A phenylalanine sits on a helix of our target, with other aromatic rings and charged residues for neighbours. The target is VapC, a tRNA(fMet)-specific endonuclease from Sphingomonadaceae, and our binder is a 122-residue nanobody.

Target sequence: MADPVYLLDSNICIYVLEGGGSSLRDQIERCTPGEIVISSISYAEVMRGIPALEADKIEKAERFFDFFGVQEFSRAAALCYRDIPFKRGSFDRLIAAHALSLGLVVVTNNEDDFADVPGLKVENWTN

Starting nanobody: QVQLQESGGGLVQAGGSLRLSCAASGNISSLDTYGWYRQAPGKERELVAGIFDELISMYADSVKGRFTISRDNAKNTVYLQMNSLKPEDTAVYYCAVLLSRSGSGSGAVRYWGQGTQVTVSS

A model of the two together, with the target as the first chain:
Amino acid sequence: MADPVYLLDSNICIYVLEGGGSSLRDQIERCTPGEIVISSISYAEVMRGIPALEADKIEKAERFFDFFGVQEFSRAAALCYRDIPFKRGSFDRLIAAHALSLGLVVVTNNEDDFADVPGLKVENWTN
Amino acid sequence: QVQLQESGGGLVQAGGSLRLSCAASGNISSLDTYGWYRQAPGKERELVAGIFDELISMYADSVKGRFTISRDNAKNTVYLQMNSLKPEDTAVYYCAVLLSRSGSGSGAVRYWGQGTQVTVSS
Repeated sequence: MADPVYLLDSNICIYVLEGGGSSLRDQIERCTPGEIVISSISYAEVMRGIPALEADKIEKAERFFDFFGVQEFSRAAALCYRDIPFKRGSFDRLIAAHALSLGLVVVTNNEDDFADVPGLKVENWTN
Repeated sequence: QVQLQESGGGLVQAGGSLRLSCAASGNISSLDTYGWYRQAPGKERELVAGIFDELISMYADSVKGRFTISRDNAKNTVYLQMNSLKPEDTAVYYCAVLLSRSGSGSGAVRYWGQGTQVTVSS
């Protein structure tokens, strides 16, 4: 397994689970296994969005997360959050802190959500 | 219990092709995540290719562009098409079902096949 490079945000996870575009799938396939990981914050956000009665969708999402690997949100990630500009009600702030703490690139469909975070590398794989 | 049965291994000349098959049987209703691993003599077992459902495939750098993983959900069978084989591809190849359960968040192997030998002669 390669060392992690990329951390997927929640919208990218949802996009893949809904079938995704060929551009996103091609970018994922170019990566080496282990290079793409997912924050437990994104896991929480995606799982919260699946209705409880949709057991098949819940189980598919779990297998998706196991395929890439969920990174636990550590105390070190929480400390990085202190330095990120505040934005009420946004999980993007926690995902950015997690990426900074691990030195990873955030993969998103909207770079503007992260443009105000100093030192954060961001890529959009949906263009 | 799940059983994985590999087939299609053998001896092939460098530059040749082989297609490995892995048939899954038993309590397989929730198995969407498969991998092919290989172990050469004196080396650690390494991931060669992984597949999530029929949507996403990933490959080790050493085989990218030469190997293709695919899955037939109707037959509960996973394939590894191996083209442009090199002597370095000589190994025992294992089919694996990756962990699909909560709690760990890892892609740890839940079930292993028995393995099939692939030998590539120069």

That phenylalanine is F67. Numbering runs sequentially along each chain, rather than by an antibody scheme. Every structure and binding effect here is computed, not measured, and may be mistaken.

## Mutant 1

We modify the binder through F52Q+S100A, and its predicted affinity falls. In CDR2, F52 lies against the target's K60, R63, F64 and F67, while S100 in CDR3 only grazes target D66. The mutant cannot be placed reliably. I suspect the lost ring, though this pair cannot establish that. The starting nanobody remains our working design.

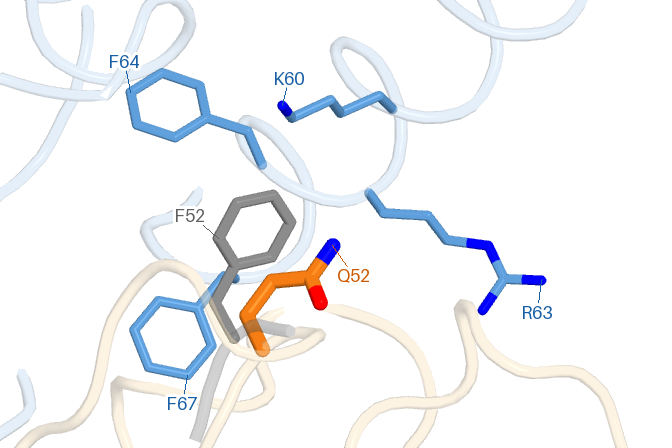
F52Q beside target K60, R63, F64 and F67, with the old side chain gray, the new one orange and target residues blue. Dashes in these pictures mark polar contacts in a single prediction; some don't hold up in repeat predictions, and the text doesn't count them.

## Mutant 2

S100D+G107D: essentially no change in predicted binding. In CDR3, residue 100 skims target D66 either way, and residue 107 has no lasting partner. Binder I56 loses contact with target F67 at no evident net cost. We keep neither mutation.

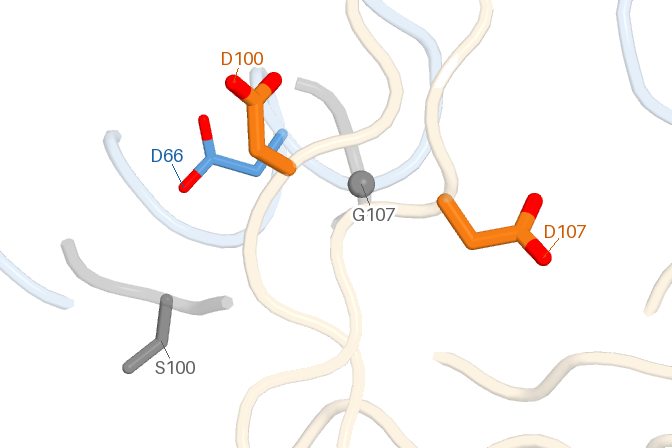
S100D+G107D near target D66, with the old binder laid onto the new pose.

## Mutant 3

If I had to sum up the prediction for L55S+S106H in a word, it'd be better. In CDR3, H106 reaches target M1, where serine had no regular partner. In CDR2, residue 55 stays peripheral, brushing target G19 and R25 instead of V16 and R25. The histidine contact may explain the gain, but neither mutation is tested alone. Both enter the working design.

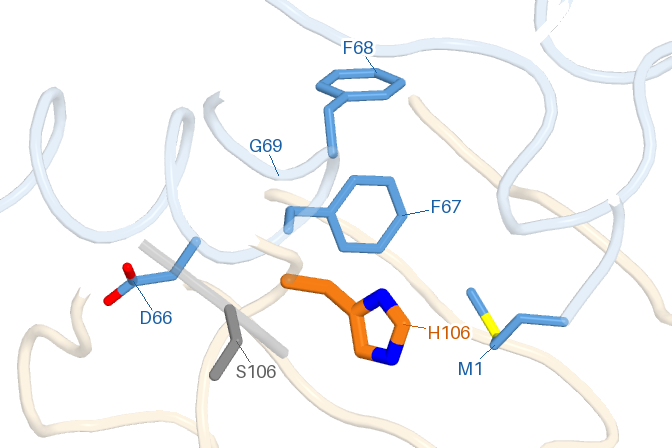
S106H with target M1, D66, F67, F68 and G69.

## Mutant 4

Carrying D53T+M58D+S102R, the binder is expected to bind far more weakly than the working design, and its position becomes uncertain. In CDR2, D53 had a salt bridge to target K60, and M58 nestled among target I28, C31, P33, F67 and F68. CDR3's S102 had no stable contact. Burying a charge in that greasy pocket is a plausible culprit. We discard all three.

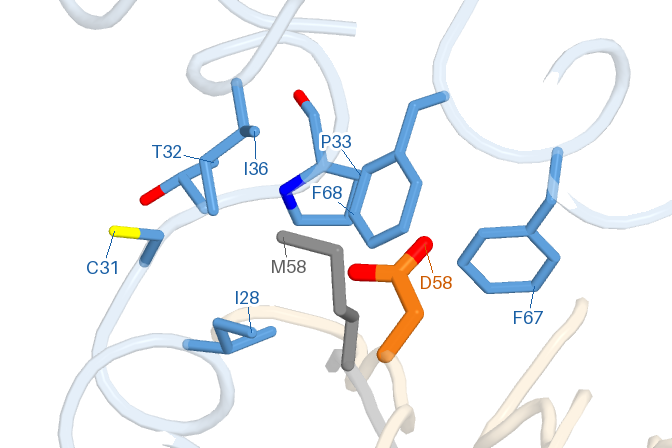
M58D among target I28, C31, P33, F67 and F68.

## Mutant 5

S30T+G107D, compared with the working design, is predicted to preserve affinity. In this background, CDR1's residue 30 makes no persistent contact as serine or threonine. Binder G107 now has a backbone hydrogen bond to target D66, which aspartate loses, so that bond seems dispensable. The working design stands.

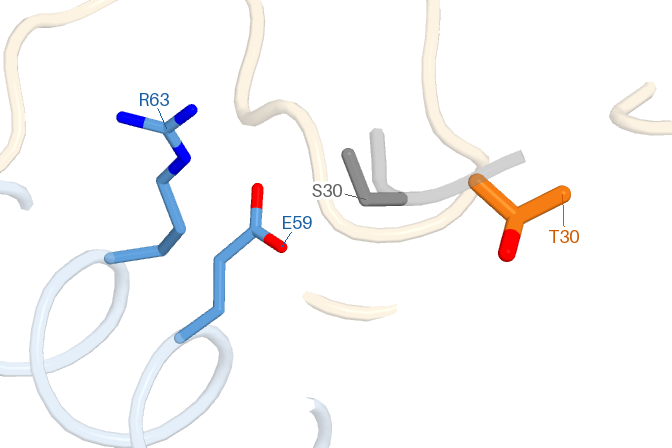
S30T near target E59 and R63.

## Mutant 6

With S55Q+G103N, the binder's modelled affinity falls. Q55 remains at the edge, adding a glancing contact with target E29, while CDR3's residue 103 loses its faint touch on target E72. Polar contacts form elsewhere, but binder I56 leaves target V16 and R25, and M58 leaves target I28. That loosened packing may outweigh the gains. We drop both mutations.

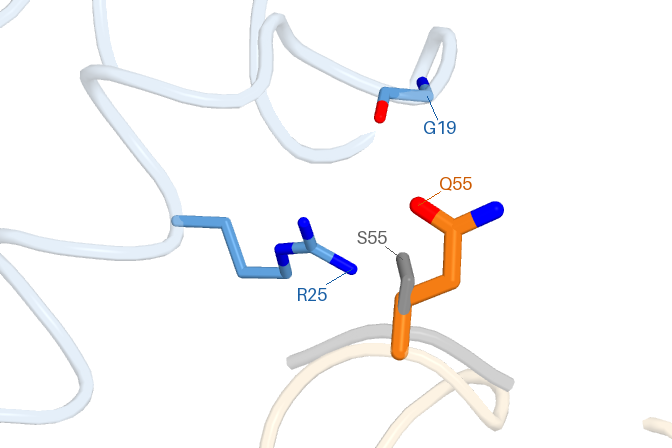
S55Q beside target G19 and R25.

## Mutant 7

Y59W+S100L+G105I: a far worse binder, by prediction. CDR2's Y59 rested against target E29, while S100 and G105 in CDR3 skimmed the surface around target D66. All three replacements are bulkier, so crowding is conceivable, but without a trustworthy pose I cannot assign blame. None is kept.

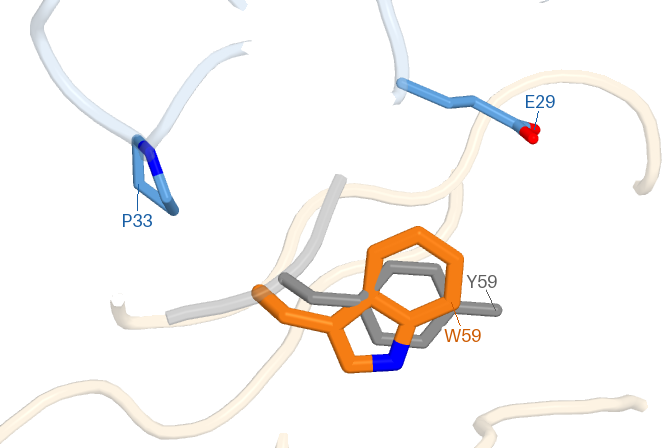
Y59W near target E29 and P33.

## Mutant 8

For F52Q alone, my summary of the prediction is far worse. The binder gives up the ring that met target K60, R63, F64 and F67, and no dependable pose emerges. Phenylalanine can nest against both aromatic rings and the hydrocarbon stems of lysine and arginine, which polar glutamine presumably cannot match. F52 stays.

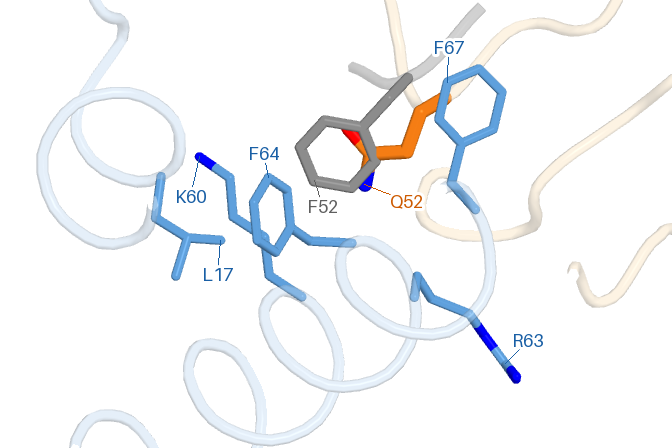
F52Q with target L17, K60, R63, F64 and F67.

## Mutant 9

Carrying M58Q, the binder forms a stronger predicted interaction than the working design does. Glutamine gives up methionine's contacts with target F67 and F68, but still fits against I28 and P33 and hydrogen-bonds to the target backbone at I28 and C31. Elsewhere, binder L98 gains contact with target F67, while D53 loses its salt bridge.

The pocket apparently welcomes a neutral amide that can reach its backbone. The aspartate tried earlier is shorter and charged, and its side chain cannot donate hydrogen bonds. We adopt Q58.

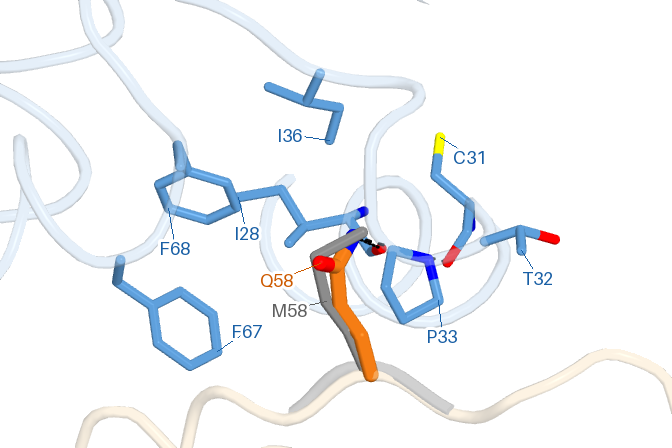
M58Q among target I28, C31, P33, F67 and F68.

## Mutant 10

T33P+S57A is predicted to enhance affinity over the working design. In CDR1, proline keeps threonine's contact with target F67 and adds R63, perhaps also stiffening the loop. CDR2's residue 57 remains marginal, near target E29. Binder S29 gains a hydrogen bond to target E59, and D53 regains target K60, although D32 loses its salt bridge to target R63. The credit belongs to the pair, and both go forward.

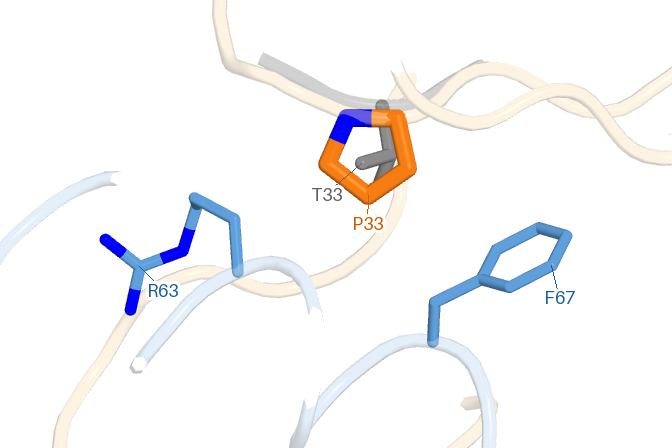
T33P beside target R63 and F67.

## Mutant 11

We alter the binder through Y34V+A108P+R110L, and computed affinity drops. None of these positions, in CDR1 and CDR3, holds the target before or after. The effect may be indirect, since binder S29 loses its bond to target E59, and L31 slips off target E59 and K60. We set this mutant aside.

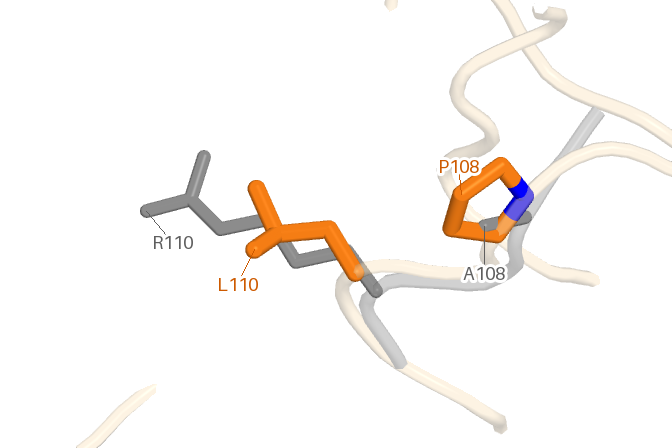
R110L+A108P, with no target residue close enough to draw.

## Mutant 12

S55P: a weaker predicted binder. Proline presses against target R25, which serine only brushed, yet binder F52 loses contact with target K60. Proline's constrained backbone may shift CDR2 unfavorably. We retain serine.

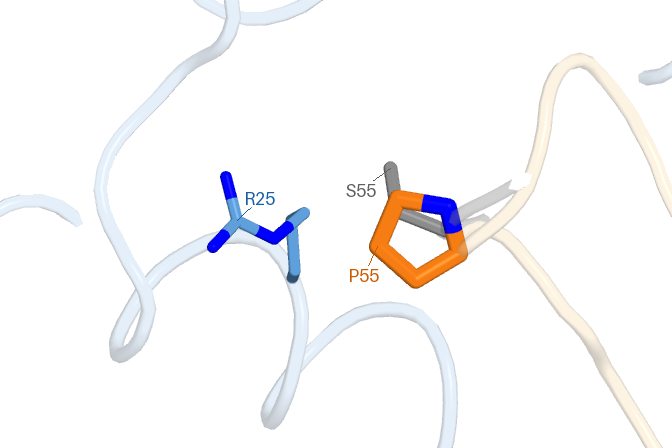
S55P beside target R25.

## Mutant 13

In a word, the prediction for L31F+S100R+A108P is better. In CDR1, F31 extends leucine's coverage of target E59 and K60 to D56 and R63. R100 turns a passing contact with target D66 into a salt bridge and leans on target R63, despite their like charges. P108 newly meets D66 too. Together these appear to outweigh the loss of binder D53's salt bridge and L98's contact with target F67. All three join the working design.

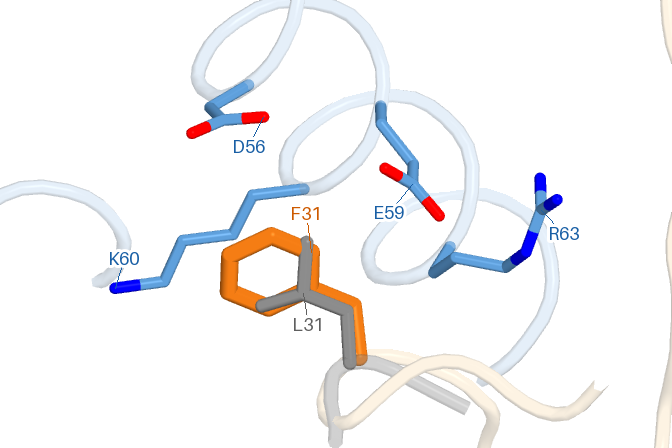
L31F with target D56, E59, K60 and R63.

## Mutant 14

Carrying S104G, the binder is expected to hold the target more weakly than the working design. This CDR3 position has no consistent partner either way, so contacts don't explain the result. Extra loop flexibility is one possibility. S104 stays.

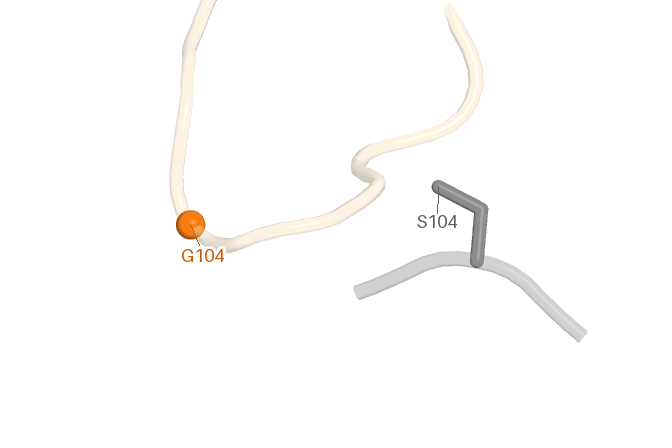
S104G, with the old binder laid onto the new pose and no target residue close enough to draw.

## Mutant 15

D32Y+I56S+Y59F, compared with the working design, is predicted to leave affinity about the same. Y32 trades a salt bridge with target R63 for packing, S56 gives up isoleucine's close fit against target V16, R25 and I28, and F59 still meets target E29. New contacts, including binder L98 with target F67 and L99 with target R63, may compensate. We don't adopt these mutations.

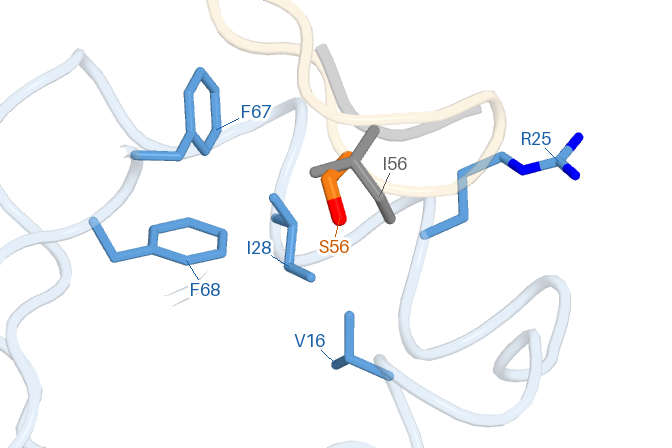
I56S near target V16, R25, I28, F67 and F68.

## What this target wants

The best design is mutant 13, predicted to bind far better than the start. It carries L31F+T33P+L55S+S57A+M58Q+S100R+S106H+A108P.

Final sequence: QVQLQESGGGLVQAGGSLRLSCAASGNISSFDPYGWYRQAPGKERELVAGIFDESIAQYADSVKGRFTISRDNAKNTVYLQMNSLKPEDTAVYYCAVLLRRSGSGHGPVRYWGQGTQVTVSS

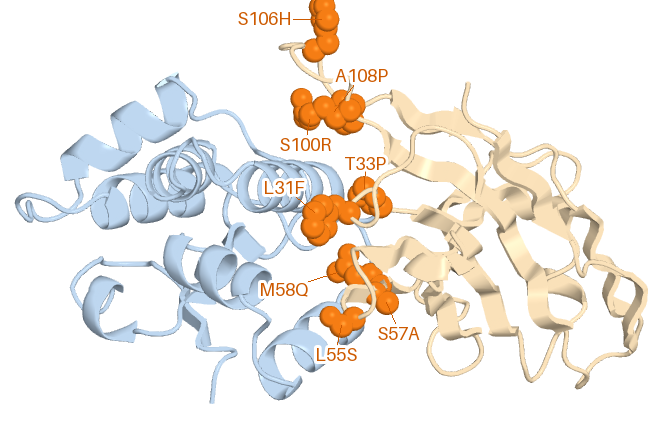
The whole final complex, with the target pale blue, the binder pale orange and side chains that differ from the start as orange spheres.

The predictions most clearly favor an aromatic ring at binder position 52, against target K60, R63, F64 and F67, and a neutral amide at 58, bonding to the target backbone at I28 and C31. With less certainty, because they arrive in combinations, they favor a broad hydrophobic side chain at binder position 31, proline at 33 beside target R63 and F67, and a positive charge at 100 facing target D66.

They also prefer serine at binder positions 55 and 104, despite little or no contact there. What they advise against is proline at 55, glycine at 104, probably a buried charge at 58, and above all trading the ring at 52 for a polar side chain like glutamine.